# Side-chain replacements in a nanobody against a fish SAM domain protein

The target is a SAM domain-containing protein from teleost fish: MGHSCDISRMHCGIFVSKRVSLWSVEDVFEWVKDQFPAHTSMLHTAIIQHAISGRALLRLKDYHLEVLGVESEQQQKEILQDLLLLRVQEEINELSDICSATSAGL

The starting binder is a 117-residue nanobody: QLQLVESGGGLVQAGGSLRLSCTASGSTVAEGWFRQGPGKEREFVAVIEVGLGAAYYVDSVKGRFTISRDNAKNTLYLQMNSLKSEDTAVYYCAAKQDPDGVDFAYWGKGTRVTVSS

Folding the sequences together gives this model.
């Protein structure tokens, strides 16, 4: 295999196929289902009721998670850690786009 | 500032239908309906993503309520069929204008729906 899964522990398909900033509410739910299977029902409800798209997902803070029904500080920390990894990958993708646009004139 | 104006509420007998409307004064990225019954907290009913038109519902209204949008009129609808007494509530239109926003920031004043048994 010429390439491994990404270093951020994100799902390889998500990293390769679609920028997080373009994720619909359904895309966010599918990512959450894969990442947090023990919390899927609670997070599904929160994501739907607040129409959390990929852009909003990248902006979640601890106080948002509390409002969304994640009351345990330990669970909030775990979710925020995975969101940090997702955000880092998005920043890497933005830098790659900037470098490509500068070189190719896109 | 985005303004939301609901209409279409009223008195209807159980099993009947109503259509609610909500007109927005500007562009949005998501719009939804919430309701507050007597002595209860406000609860989610339905939401639609603007553009693709993906719609999501609370389980208790699935198959009975349909959320839709007329993009030309900037108007959100809620078609409510097979109404039950537990659907009695003030229905609020809500909108998200900022794609980065987590919360629905804009709310209408509400329209009252009363379902008589």
């Amino acid at each position: 295999m010429g390439h491994s899964c990404d270093i951020s522990r994100m799902h390889c398909g998500i990293f390769v196929s679609k920028r997080v900033s373009l994720w619909s509410v359904e895309d966010v739910f599918e990512w959450v289902k894969d990442q947090f299977p023990a919390h899927t029902s609670m997070l599904h409800t929160a994501i739907i009721q607040h129409a959390i798209s990929g852009r909003a997902l990248l902006r979640l803070k601890d106080y948002h998670l509390e409002v969304l029904g994640v009351e345990s500080e330990q669970q909030q920390k775990e979710i925020l850690q995975d969101l940090l990894l997702l955000r880092v990958q998005e920043e890497i993708n933005e830098l790659s786009d900037i470098c490509s646009a500068t070189s190719a004139g896109l | 500032q985005l303004q939301l104006v609901e209409s279409g509420g009223g008195l209807v007998q159980a099993g009947g239908s109503l259509r609610l409307s909500c007109t927005a004064s500007g562009s949005t990225v998501a719009e939804g309906w919430f309701r507050q019954g007597p002595g209860k907290e406000r609860e989610f009913v339905a939401v639609i993503e603007v553009g693709l038109g993906a719609a999501y519902y609370v389980d208790s209204v699935k198959g009975r309520f349909t959320i839709s949008r007329d993009n030309a009129k900037n108007t959100l609808y809620l078609q409510m069929n097979s109404l039950k007494s537990e659907d009695t509530a003030v229905y609020y239109c809500a909108a998200k204008q900022d794609p980065d926003g987590v919360d629905f920031a804009y709310w209408g004043k509400g329209t009252r729906v009363t379902v008589s048994s």

The site centers on target residues Ile48 to His64, a run of helices and loops, together with nearby Val25. Binder Phe44, Glu49 and Tyr56 cover the patch formed by target Val25, Ile48 and Gln49. The binder loop from Lys96 to Phe104 meets the rest, including the positively charged Arg55 and Arg59.

All structures and binding effects here are computed, and none is measured. Numbering is sequential along each chain and follows no antibody scheme. Each step is compared with the working design, meaning the best variant so far.

## Step 1: Gly101Ala

Problem: After Gly101Ala, does the binder hold the target more or less avidly?

Solution: More avidly, the prediction says, so Ala101 joins the working design. Both residues only graze target Ala56, so contacts do not explain the gain. Alanine may help by making the loop less flexible.

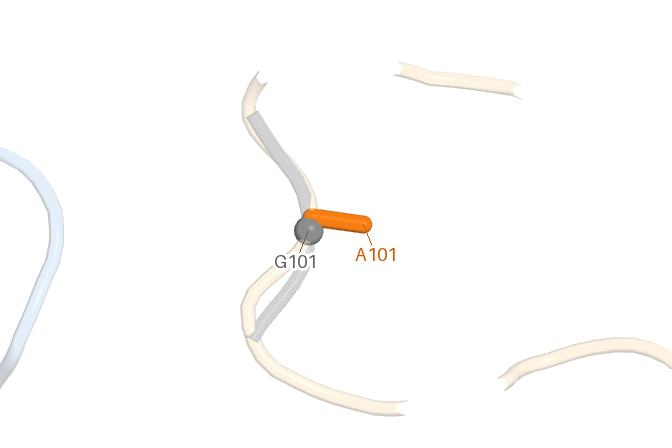
Gly101Ala, with the old residue gray and the new one orange; target residues, blue in close-ups, are too distant to appear here. Each close-up shows one of several predicted models, with close polar atoms joined by dashes; the discussion ignores those that don't recur across predictions.

## Step 2: Phe104Trp

Problem: Is Phe104Trp an upgrade over the working design?

Solution: No, it is predicted to be a sideways move, and Phe104 stays. Tryptophan keeps the packing against target His50 and Ala51 and adds a hydrogen bond to the backbone of target Gln49. The larger ring fits, but the extra bond brings no evident benefit.

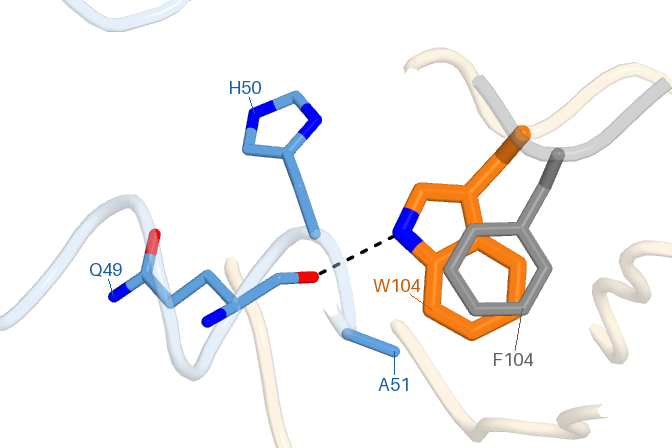
Phe104Trp beside target Gln49, His50 and Ala51.

## Step 3: Tyr56Leu

Problem: What would you expect if Tyr56Leu were applied to the binder?

Solution: Expect much weaker binding, so Tyr56 is kept. Tyrosine rests against target Val25 and Ile48 and hydrogen-bonds to the backbone of Glu26. With leucine, no reliable bound arrangement emerges. Leucine is hydrophobic too, but probably lacks the reach and flat surface this patch needs.

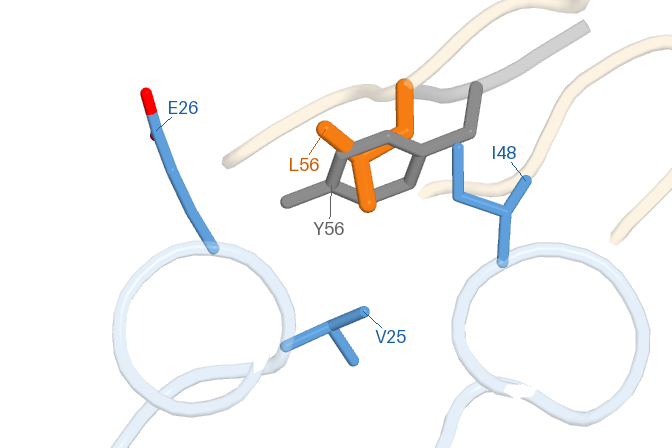
Tyr56Leu with target Val25, Glu26 and Ile48.

## Step 4: Lys96Pro

Problem: Does Lys96Pro make binding tighter or looser?

Solution: Far looser, by prediction, and Lys96 remains. Lysine hydrogen-bonds to the backbone of target His50 and Ala51, whereas the proline variant cannot be placed with confidence. Proline has no hydrogen bond donor to offer, and its ring may also distort the binder's backbone.

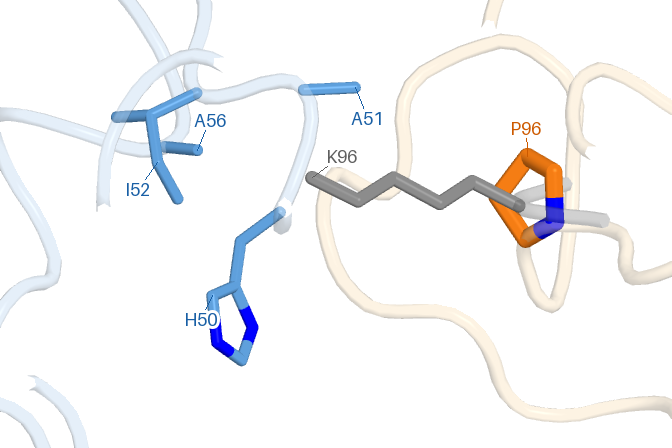
Lys96Pro laid onto the earlier design's pose, near target His50, Ala51, Ile52 and Ala56.

## Step 5: Leu52Asn

Problem: Does Leu52Asn improve on the working design?

Solution: Yes, it is a predicted upgrade, and Asn52 is carried forward. Old and new side chains both just brush target Ser24, leaving the gain unexplained by contacts. It may reflect a local conformational preference of asparagine.

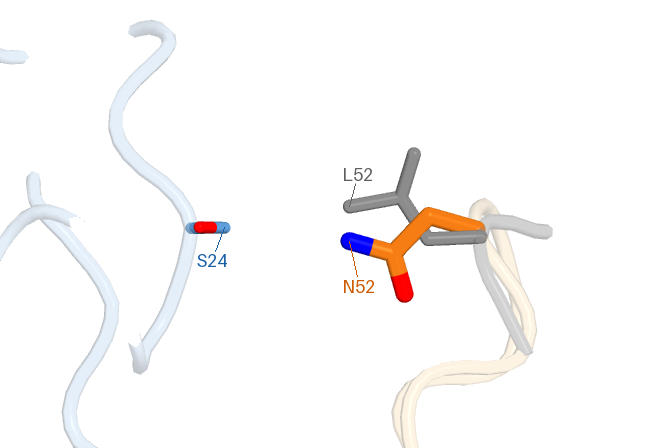
Leu52Asn next to target Ser24.

## Step 6: Val102Ile

Problem: What should happen to binding with Val102Ile?

Solution: Expect little change, so Val102 stays. Valine lies against target Ile52, Leu60 and His64. Isoleucine keeps these and reaches target Ala56 and Arg59, while binder Pro99 gains a backbone-to-backbone hydrogen bond with that alanine. Valine apparently supplies enough hydrophobic bulk already.

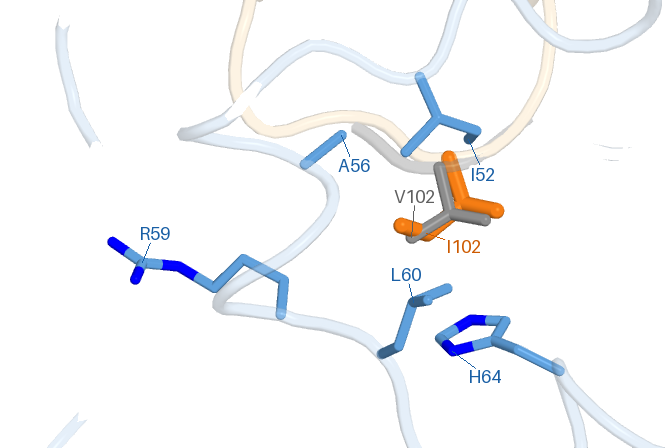
Val102Ile among target Ile52, Ala56, Arg59, Leu60 and His64.

## Step 7: Asp100Glu and Asp103Phe

Problem: After Asp100Glu and Asp103Phe together, does the nanobody bind more or less avidly?

Solution: Much more avidly, as modelled, and both enter the working design. Asp100 forms salt bridges with target Arg55 and Arg59; Glu100 lies against both but bridges only to Arg59. Asp103 scarcely reaches target His50 and His64, whereas Phe103 presses against them and against Val67 and Leu68. Meanwhile, binder Val102 loses its contact with target Ile52.

Covering a largely hydrophobic patch with a ring is a plausible source of the gain, but neither replacement is tried alone, so the credit belongs to the pair.

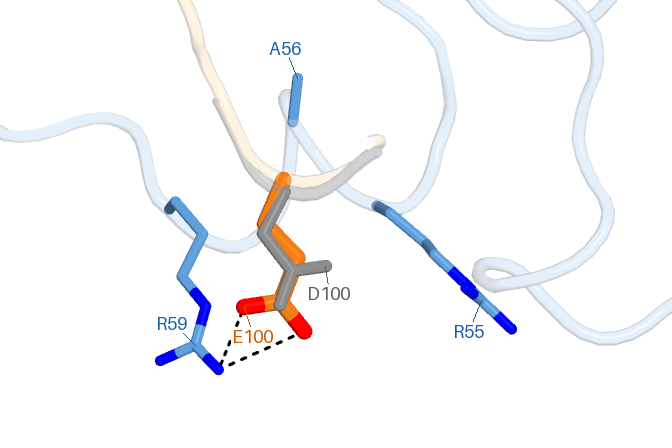
Asp100Glu with target Arg55, Ala56 and Arg59.

## Step 8: Tyr56Ala and Phe104Glu

Problem: Is Tyr56Ala combined with Phe104Glu an upgrade?

Solution: No, it is a steep predicted downgrade, and neither is kept. The pair removes one ring from target Val25 and Ile48 and another from His50 and Ala51, along with tyrosine's bond to Glu26. No convincing complex results. Lost packing and the new charge could both contribute.

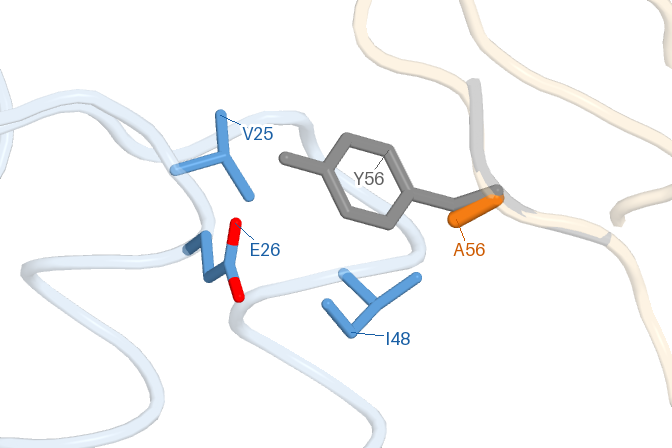
Tyr56Ala laid onto the earlier design's pose, with target Val25, Glu26 and Ile48.

## Step 9: Phe104Tyr

Problem: What would you expect from Phe104Tyr?

Solution: Expect roughly unchanged binding, which leaves Phe104 in place. Tyrosine keeps the contact with target His50, trades Ala51 for Gln49, and hydrogen-bonds to the Gln49 backbone. As with tryptophan, the aromatic ring seems to matter more than the added polar group.

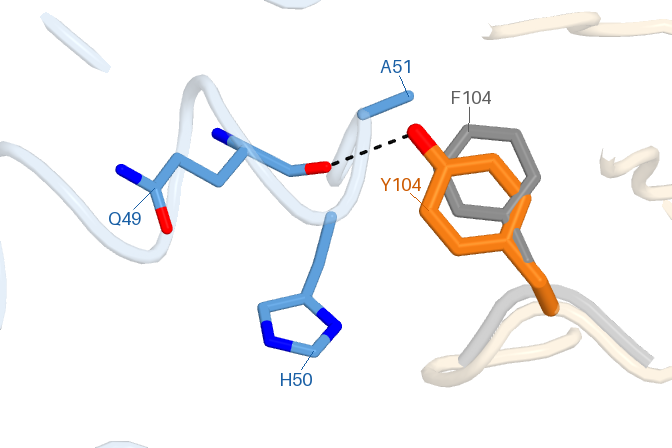
Phe104Tyr against target Gln49, His50 and Ala51.

## Step 10: Glu49Thr

Problem: With Glu49Thr, is the target held more or less firmly?

Solution: Far less firmly in the prediction, so Glu49 stays. Glutamate sits against target Ser24 and Val25 and hydrogen-bonds to the Val25 backbone. With threonine, the binder docks differently, and the new residue meets target Leu84 and Leu85. Threonine is probably too short to preserve the original bond.

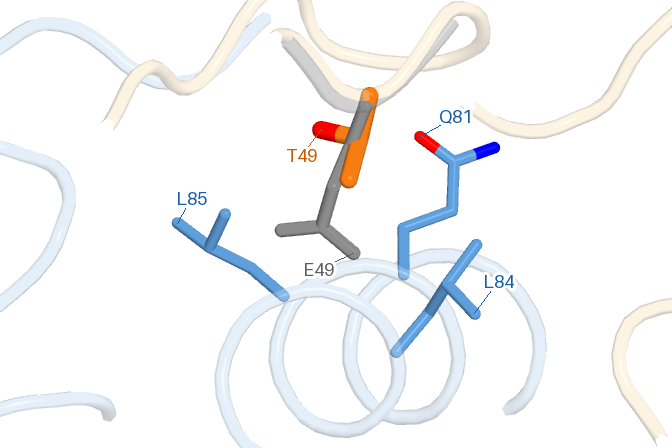
Glu49Thr with the old binder laid onto the new pose, near target Gln81, Leu84 and Leu85.

## Step 11: Glu49Leu and Val102Thr

Problem: Do Glu49Leu and Val102Thr together improve the working design?

Solution: No, computed binding falls sharply, and both are dropped. The binder again shifts, with Leu49 against target Leu84 and Leu85. Thr102 finds no lasting contact, where valine touches target Leu60 and His64. Leucine's side chain cannot hydrogen-bond and threonine is more polar than valine, so either change could be costly.

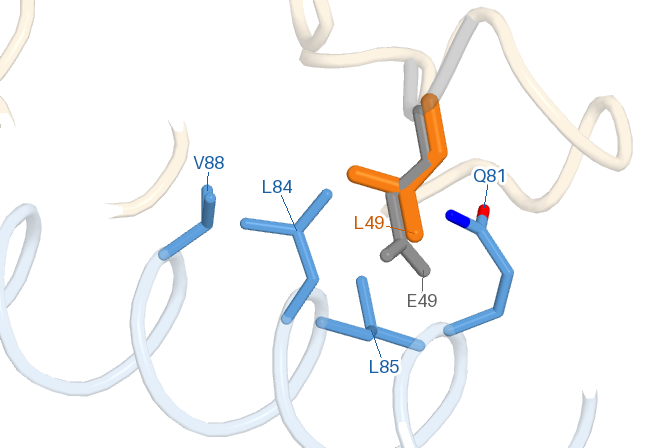
Glu49Leu with the old binder laid onto the new pose, near target Gln81, Leu84, Leu85 and Val88.

## Step 12: Glu49Ile

Problem: How would you expect Glu49Ile alone to affect binding?

Solution: Expect it to be much weaker, so Glu49 is retained. Isoleucine also leaves target Ser24 and Val25 for Leu84 and Leu85 in an altered pose. The recurring shift suggests that glutamate's bond to the target backbone helps set the binder's position.

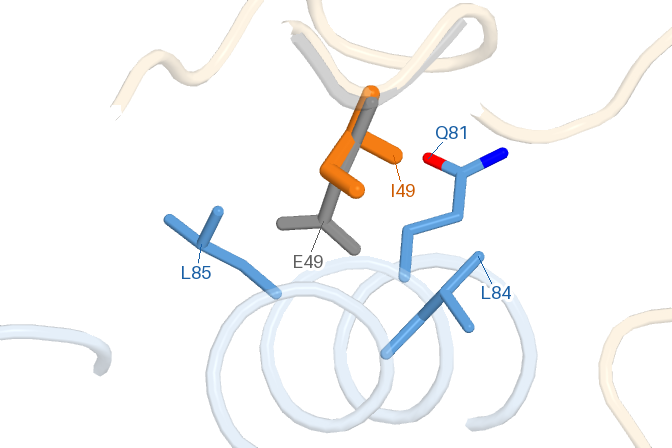
Glu49Ile with the old binder laid onto the new pose, beside target Gln81, Leu84 and Leu85.

## Step 13: Ala30Tyr and Phe104Ile

Problem: After Ala30Tyr and Phe104Ile, is binding more or less avid?

Solution: Much less avid, as computed, and neither is adopted. Ala30 only skims target Ala51, while Tyr30 leans on and hydrogen-bonds to target Ser53. Ile104 still touches target His50 and adds a backbone hydrogen bond to it, but gives up Ala51.

Elsewhere, binder Glu49 loses its packing with target Val25, as does binder Tyr56 with target Ile48. These losses may outweigh the new bonds, though neither replacement can be singled out.

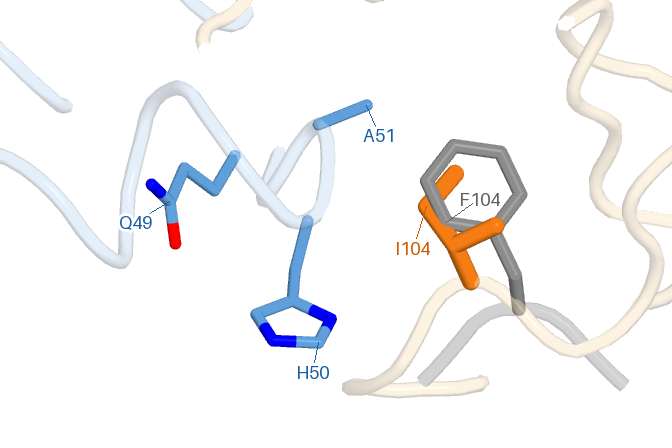
Phe104Ile with target Gln49, His50 and Ala51.

## Step 14: Phe104Arg

Problem: Is Phe104Arg an upgrade for binding?

Solution: No, the prediction is a large downgrade, and Phe104 remains. With arginine replacing the ring that covers target His50 and Ala51, the binder has no dependable placement. A flexible, charged chain seems a poor substitute for an aromatic face.

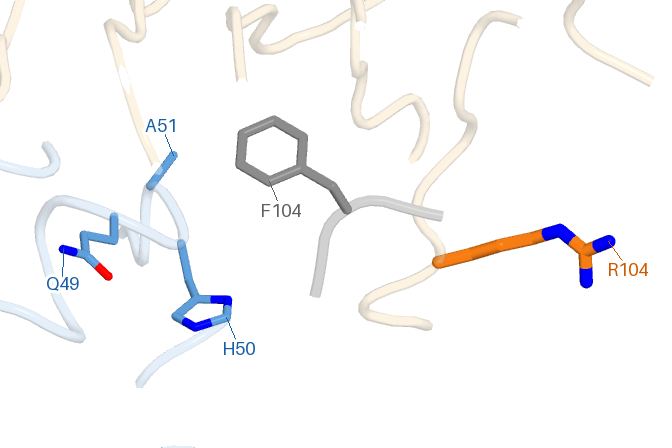
Phe104Arg laid onto the earlier design's pose, with target Gln49, His50 and Ala51.

## Step 15: Phe103Tyr and Phe104Trp

Problem: What would you expect from applying Phe103Tyr and Phe104Trp together?

Solution: Expect weaker binding, so both phenylalanines stay. Tyr103 holds on to target His64 and Val67 but loses His50 and Leu68. Trp104 still covers target His50 and Ala51 and bonds to the Gln49 backbone, and binder Pro99 gains a backbone hydrogen bond to target Ser53.

Phe104Trp alone is neutral in step 2, which casts suspicion on the hydroxyl of Tyr103. However, that step has aspartate at position 103, so crowding between the two rings is also possible.

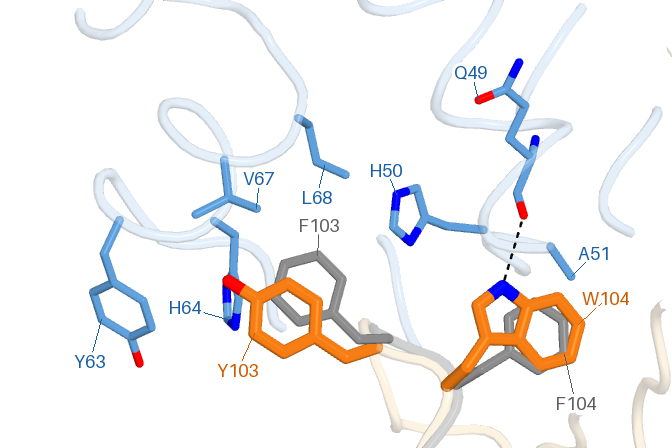
Phe103Tyr and Phe104Trp with target Gln49, His50, Ala51, Tyr63, His64, Val67 and Leu68.

## Step 16: Asn52Ile

Problem: Does Asn52Ile strengthen or weaken the binder's hold?

Solution: Apparently neither; predicted binding is about the same, and Asn52 stays. Both residues make only glancing contact with target Ser24. Since hydrophobic isoleucine does as well as asparagine, polarity alone is unlikely to explain the gain over leucine in step 5.

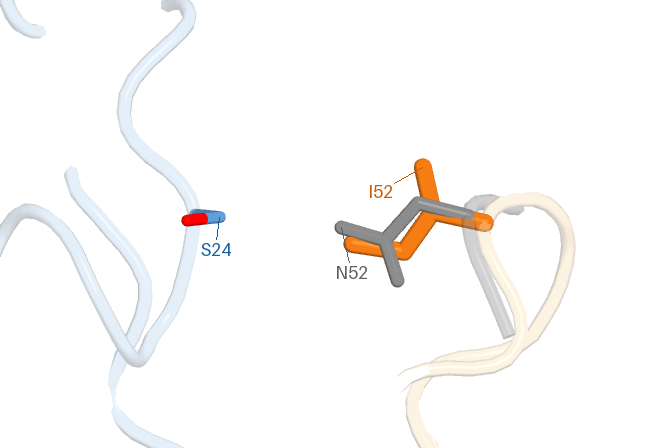
Asn52Ile next to target Ser24.

## Step 17: Lys96Trp

Problem: Is Lys96Trp an improvement on the working design?

Solution: No, it is modelled as far worse, so Lys96 is kept. Removing the lysine that bonds to the backbone of target His50 and Ala51 again leaves the docking uncertain. With proline and tryptophan both faring badly, the position probably favors a slender chain with a hydrogen bond donor at its tip.

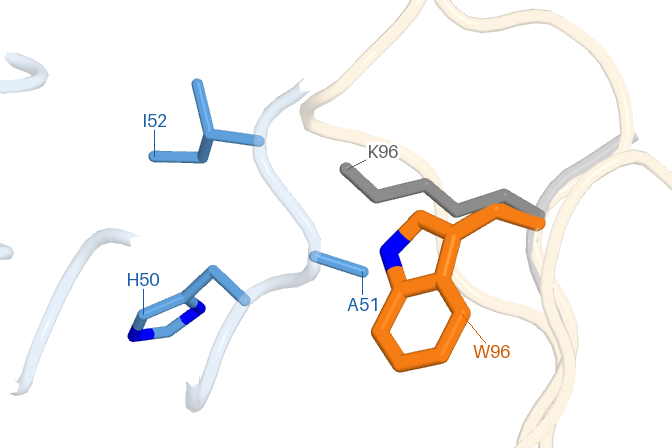
Lys96Trp laid onto the earlier design's pose, near target His50, Ala51 and Ile52.

## Step 18: Tyr56Trp

Problem: What should Tyr56Trp do to binding?

Solution: Expect about the same strength, so Tyr56 stays. Tryptophan covers target Val25 and Ile48 and replaces the hydrogen bond to Glu26 with packing. Set beside the leucine result, this suggests that a broad aromatic surface matters more here than that particular bond.

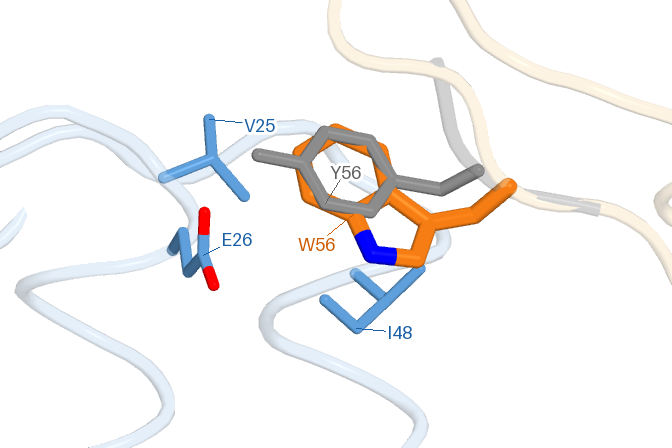
Tyr56Trp with target Val25, Glu26 and Ile48.

## The resulting design

The top-ranked variant carries Leu52Asn, Asp100Glu, Gly101Ala and Asp103Phe, and is predicted to bind far better than the start.

Its sequence is: QLQLVESGGGLVQAGGSLRLSCTASGSTVAEGWFRQGPGKEREFVAVIEVGNGAAYYVDSVKGRFTISRDNAKNTLYLQMNSLKSEDTAVYYCAAKQDPEAVFFAYWGKGTRVTVSS

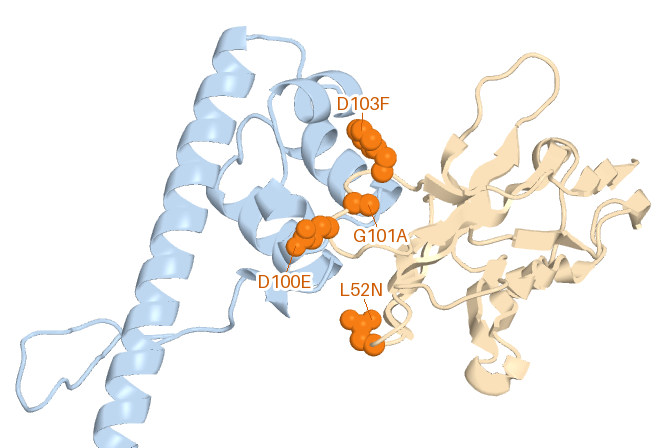
The final complex, with the target pale blue, the binder pale orange and the side chains that differ from the start as orange spheres.

## What this target wants from a binder

The predictions favor aromatic rings at three binder positions. Position 56 takes tyrosine or tryptophan against target Val25 and Ile48. Position 104 takes phenylalanine, tyrosine or tryptophan beside target His50. At position 103, phenylalanine spans target His50, His64, Val67 and Leu68, although its benefit is seen only together with binder Glu100, which pairs with target Arg59.

They also favor two long polar side chains that bond to the target's backbone: binder Glu49 at target Val25, and binder Lys96 at target His50 and Ala51. Valine or isoleucine suits binder position 102. At the binder's fringe, alanine ranks above glycine at 101, and asparagine or isoleucine serves at 52. Binder Phe44 and Pro99 also make contact but are never varied.

The predictions argue against replacing Glu49 with a shorter or hydrophobic residue, putting proline or a bulky ring at 96, or giving up the aromatic rings at 56 and 104. Extra hydrogen bonds do not reliably raise computed affinity, so preserving the existing anchors comes before adding contacts.